The target is a DUF3606 domain-containing protein from Pseudomonas: MQQRNLTRGSDEIRINVNDTFELKYWAKKFGVTTSEVKSAVKAVGDALSAVHSQLESNKKNSNDTCSTW

The starting nanobody, numbered sequentially along its chain: QVQLQESGGGLVQAGGSLRLSCAASGNIDDTYWYGWYRQAPGKERELVAGIQSYESPAYADSVKGRFTISRDNAKNTVYLQMNSLKPEDTAVYYCAVILFRPPPGGPLKSYWGQGTQVTVSS

Every structure and binding outcome here is computed rather than measured.

## Mutant 1: A58Y

The binder's A58, in CDR2, rests against the target's helical residues F21 and Y25. Should we worry that A58Y might wreck binding?

Prediction: Yes, binding is expected to be far worse than with the starting design, our baseline. The mutant has no reliable docked position. A tyrosine ring probably needs more room than these target aromatics leave.

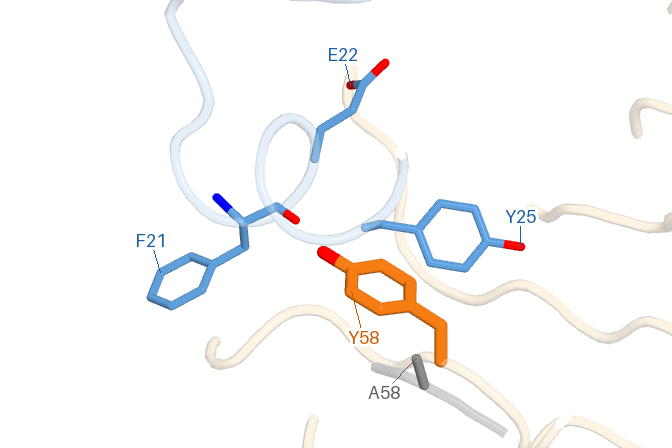
A58Y near target F21, E22 and Y25, with the old side chain gray, the new one orange and target residues blue. Throughout, dashed lines are the polar contacts of just the one model drawn; the discussion ignores those that don't recur across predictions.

## Mutant 2: E55R+L108I

E55 in CDR2 forms a salt bridge with target K29, while L108 in CDR3 has no steady partner. What happens to binding with E55R+L108I?

Prediction: It likely drops sharply. No convincing complex emerges. Losing the salt bridge and facing lysine with a positive charge is a plausible cause, though the mutations aren't tested separately.

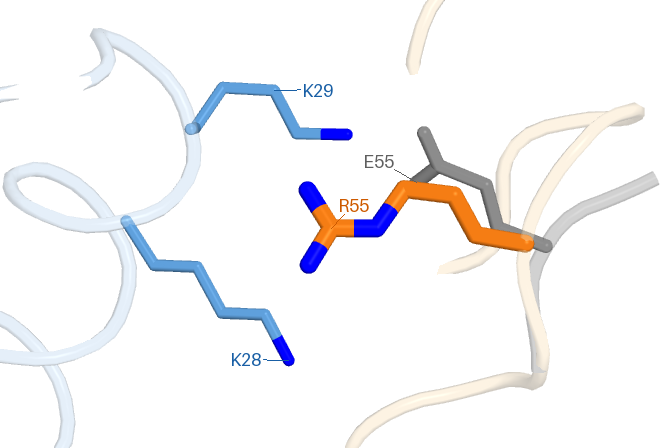
E55R near target K28 and K29, with the mutant laid onto the earlier pose.

## Mutant 3: W33Y+A58M

W33 in CDR1 lies against target Y25 and W26 and hydrogen-bonds to Y25. A58 touches target F21 and Y25. What does W33Y+A58M do to affinity?

Prediction: It is expected to fall. The docking becomes uncertain. The smaller ring at 33, the longer side chain at 58, or both could be responsible.

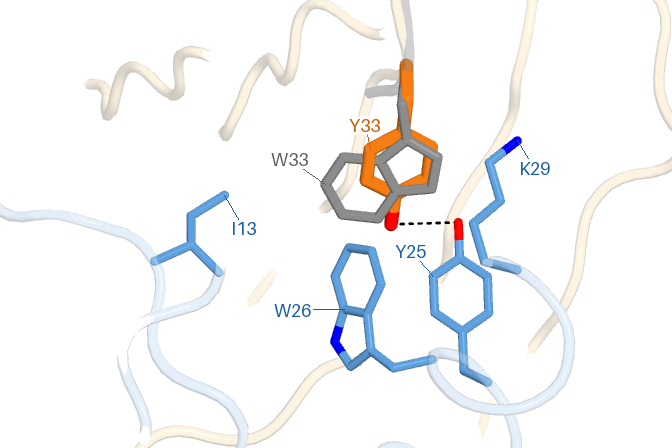
W33Y near target I13, Y25, W26 and K29.

## Mutant 4: L108F

L108 in CDR3 makes no lasting contact. What consequence does L108F have for target engagement?

Prediction: Probably no real change. F108 reaches target L48, S49 and H52, and binder W33 picks up target K29, while binder Y94 loses target L6. The added contacts bring no clear benefit, so the baseline stays.

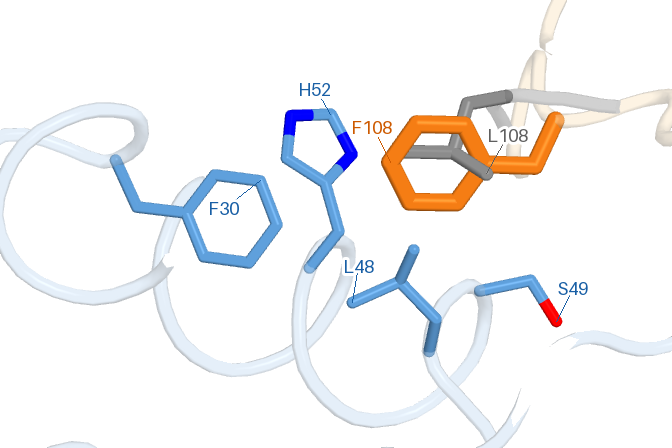
L108F near target F30, L48, S49 and H52.

## Mutant 5: E55L

E55L replaces only the CDR2 glutamate that pairs with target K29. Is it at least as good as the baseline?

Prediction: No, it falls far short, with no dependable binding pose. Leucine cannot form a salt bridge. Together with E55R+L108I, this suggests that K29 needs an acidic partner.

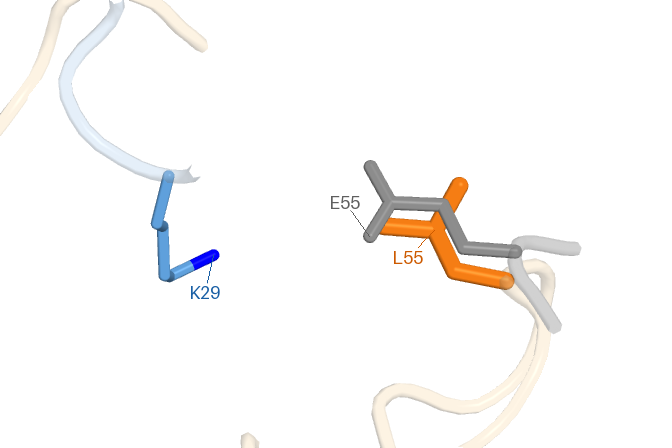
E55L near target K29.

## Mutant 6: T31I

T31 in CDR1 has no consistent contact with the target. Is there reason to fear that T31I harms binding?

Prediction: No, it should enhance it, and T31I enters the baseline. I31 makes no steady contact either, but binder Y32 and W33 now meet W69, the target's last residue. Binder Q52 settles against target K29, while I98 loses target W26 and F100 loses K29. The benefit seems indirect, perhaps through the shape of CDR1.

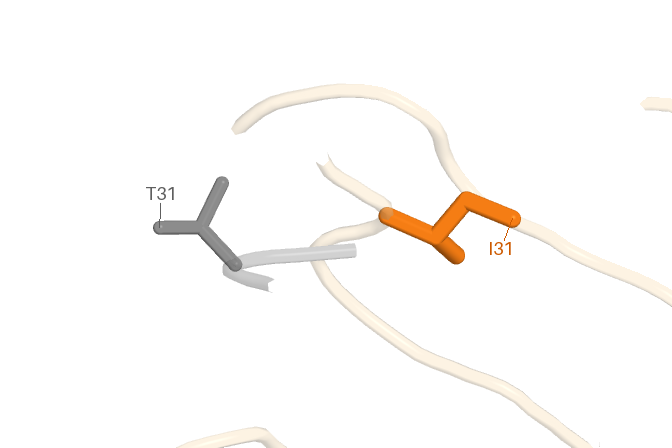
T31I with the old binder laid onto the new pose and no target residue close enough to draw.

## Mutant 7: R101E

R101 in CDR3 lies against target W69 and hydrogen-bonds to its backbone. How does binding respond to R101E?

Prediction: It likely goes down. E101 has no steady partner, and binder Q52 and P102 also lose W69, although I98 gains target W26 and L48. A weaker hold on the target's tail may explain the decline.

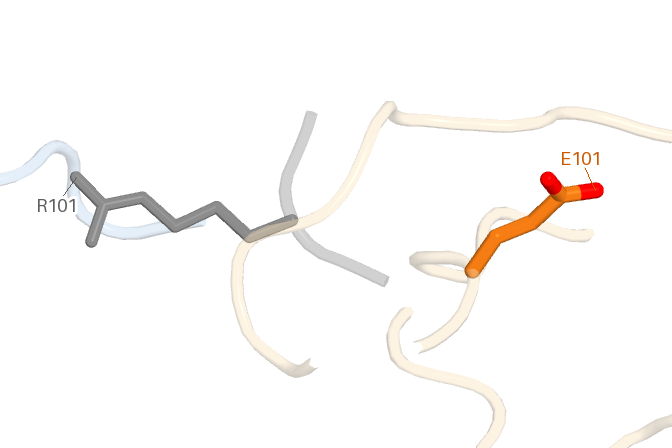
R101E with the old binder laid onto the new pose and no target residue close enough to draw.

## Mutant 8: G106I

G106 in CDR3 just grazes target S49. What does G106I mean for affinity?

Prediction: It should leave it about the same, and the baseline stands. I106 finds no regular partner, so its hydrophobic bulk seems to go unused. Binder S110 gains a hydrogen bond to the backbone of target I13, while W33 loses target W69.

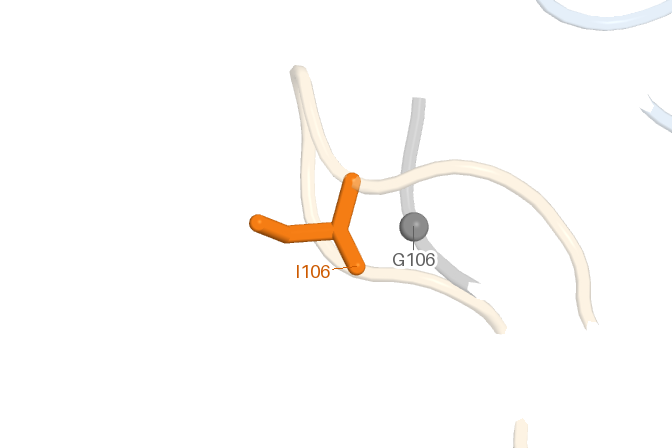
G106I, with no target residue near enough to show.

## Mutant 9: W33I

W33 in CDR1 now touches target I13, Y25, W26 and W69, and still hydrogen-bonds to Y25. How will W33I affect engagement?

Prediction: Probably much weaker engagement. The mutant cannot be placed reliably on the target. Isoleucine is hydrophobic too, but lacks tryptophan's broad ring and hydrogen-bond donor. Given W33Y+A58M as well, this site appears to favor the full indole.

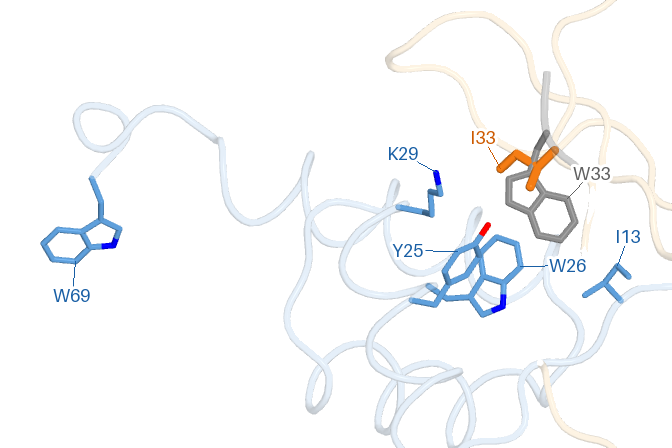
W33I near target I13, Y25, W26, K29 and W69.

## Mutant 10: Y32I+S56D

Y32 in CDR1 leans on target W69, and S56 in CDR2 has no stable contact. Does Y32I+S56D measure up to the baseline?

Prediction: Yes, it surpasses it, and both mutations carry forward. I32 keeps the W69 contact, while D56 has no steady partner. Binder I98 gains target W26 and L48, and S110 hydrogen-bonds to the target's I13 backbone. Binder A58, P102 and L108 lose target F21, W69 and L48, respectively. Better seating of I98 may help, but neither mutation can be credited alone.

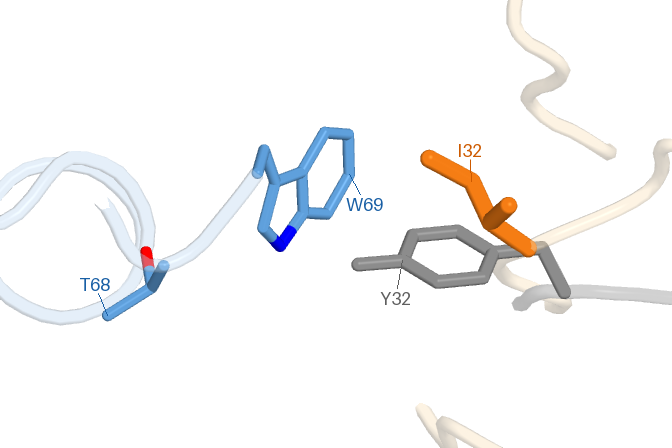
Y32I near target T68 and W69.

## Mutant 11: Q52D

Q52 in CDR2 hydrogen-bonds to target K29 and touches both it and W69. Could Q52D spoil binding?

Prediction: No, it should improve it, and this mutant becomes the baseline. D52 keeps W69 and takes over the K29 salt bridge from binder E55. Binder S53 now hydrogen-bonds to W69's backbone, and Y54 rests against that residue. The shorter acid seems to satisfy the lysine while letting CDR2 hold the tail.

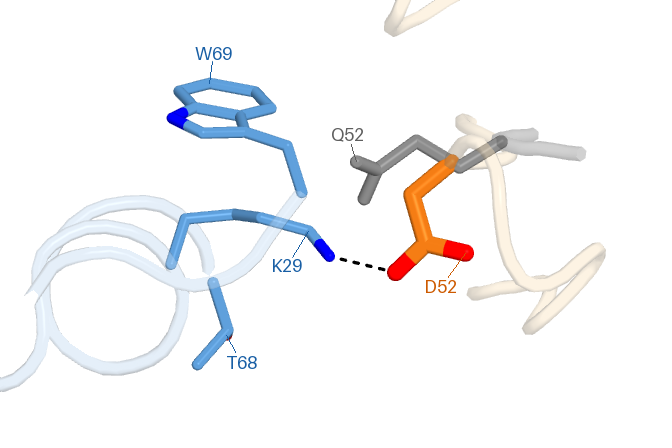
Q52D near target K29, T68 and W69.

## Mutant 12: F100K

F100 in CDR3 now only brushes target W69. What becomes of binding with F100K?

Prediction: It likely stays put, so the baseline is kept. K100 brushes W69 too, suggesting the ring contributes little. Binder D52 and S53 lose their W69 contacts with no clear cost, which cautions against crediting those contacts for Q52D's gain.

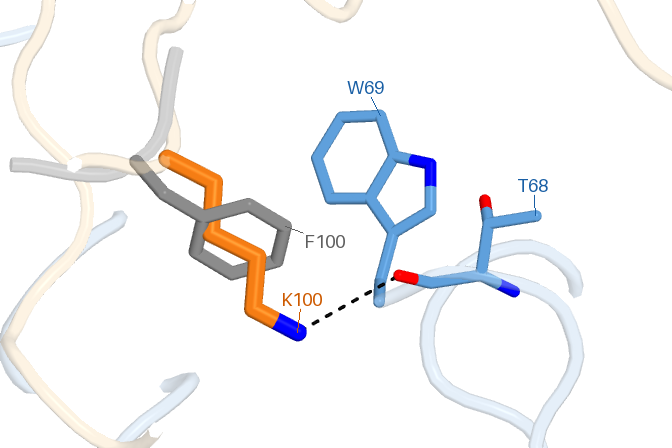
F100K near target T68 and W69.

## Mutant 13: P57T+G106S

Neither P57 in CDR2 nor G106 in CDR3 steadily touches the target. What does P57T+G106S do to affinity?

Prediction: It likely leaves it alone, and neither mutation is kept. Both new side chains also lack steady partners, probably leaving their hydroxyls to the solvent.

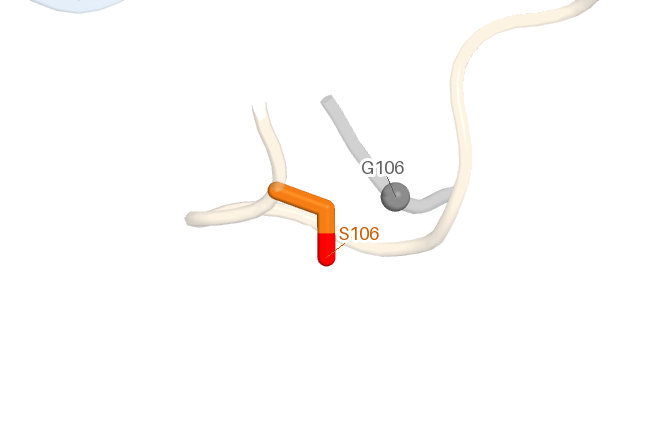
G106S, with no target residue close enough to draw.

## Mutant 14: G50L

G50 in CDR2 makes only glancing contact with target Y25. What follows for engagement from G50L?

Prediction: Probably weaker engagement. L50 presses against target F21 and Y25, and the pose shifts. Binder R45, L47 and D52 form new hydrogen bonds to target N16, D19 and Y25, respectively. However, L47 loses Y25, and D52 and S53 lose contacts with W69. Leucine seems to make room by displacing the binder.

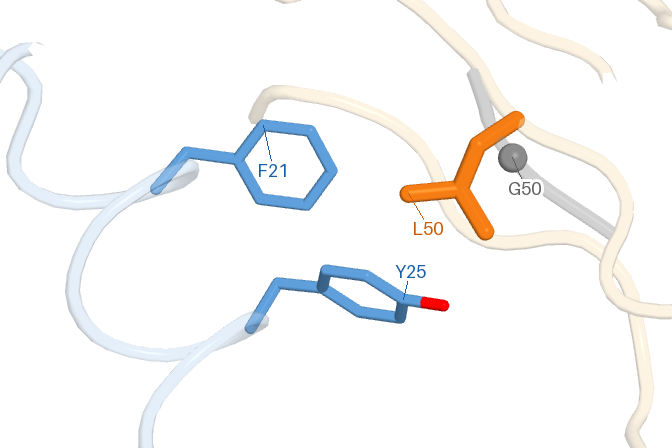
G50L near target F21 and Y25.

## Mutant 15: R101V

In this baseline, R101 in CDR3 no longer has a steady target contact. Does R101V clear the baseline's bar?

Prediction: Yes, it roughly matches it, but is not adopted. V101 has no steady contact either. The contrast with R101E may reflect glutamate's charge, or the fact that arginine was then holding target W69.

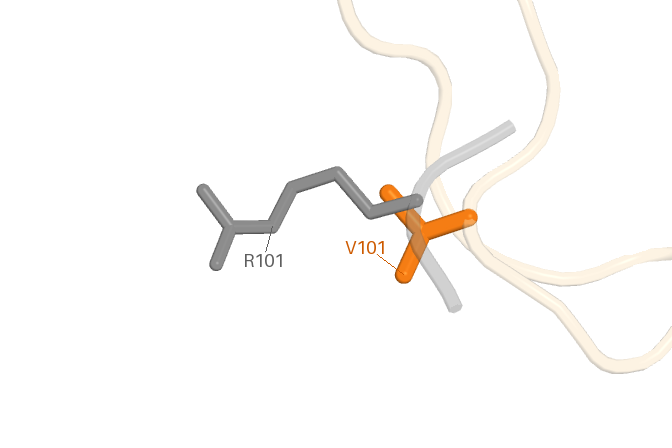
R101V, with no target residue near enough to show.

## Mutant 16: A58I+A96I

A58 in CDR2 sits against target F21 and Y25, and A96 in CDR3 against target I13. Should A58I+A96I worry us?

Prediction: Yes, binding is predicted to worsen greatly. Both isoleucines keep those partners. Binder Y37 gains a hydrogen bond to target E22, E55 regains K29 and L108 reaches target F30, but D52 and S53 lose W69. Crowding at either site is plausible, and it would fit the earlier mutants that enlarge position 58.

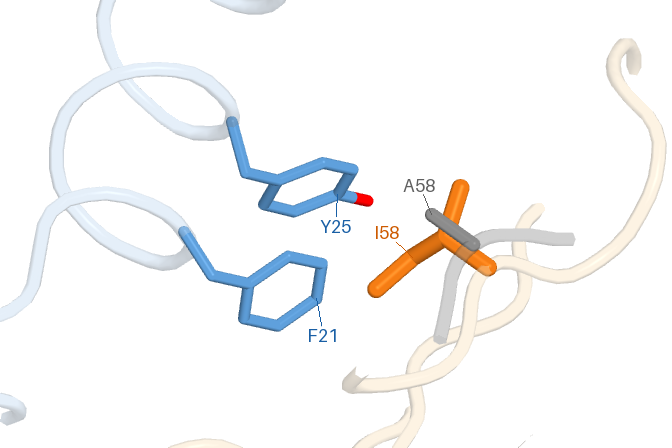
A58I near target F21 and Y25.

## What this target wants

The best design carries T31I+Y32I+Q52D+S56D, has a confidently modelled interface, and is predicted to bind far better than the start.

Its sequence is: QVQLQESGGGLVQAGGSLRLSCAASGNIDDIIWYGWYRQAPGKERELVAGIDSYEDPAYADSVKGRFTISRDNAKNTVYLQMNSLKPEDTAVYYCAVILFRPPPGGPLKSYWGQGTQVTVSS

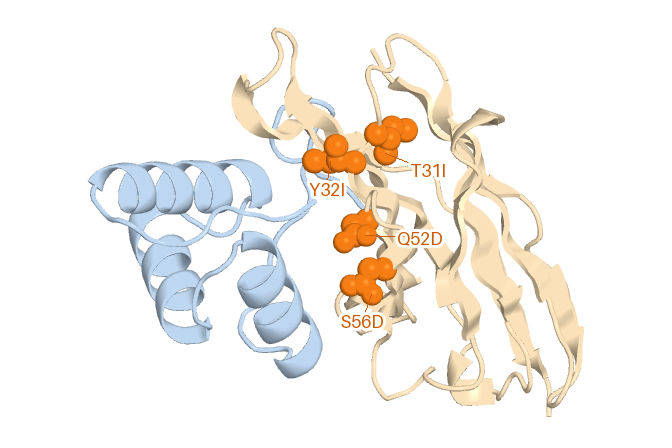
The final complex, with the target pale blue, the binder pale orange and side chains that differ from the start as orange spheres.

The predictions favor tryptophan at binder position 33, spanning target I13, Y25, W26 and W69. They also favor an acid facing target K29, supplied first by E55 and then by D52, and small residues at 50 and 58, beside target F21 and Y25. I31 appears to help indirectly, while I32 and D56 are supported only as a pair.

The binder's I32, D52, S53 and Y54 gather around target W69. Its L47, A60, A96, I98 and W112 add hydrophobic contacts, and E44, S110 and W112 add hydrogen bonds, though none of these latter positions is tested alone. Binder positions 57, 100, 106 and 108 appear to tolerate some change, with no clear gain.

The predictions argue against shrinking W33, leaving target K29 without an acidic partner, adding bulk at 50 or 58, and placing glutamate at 101.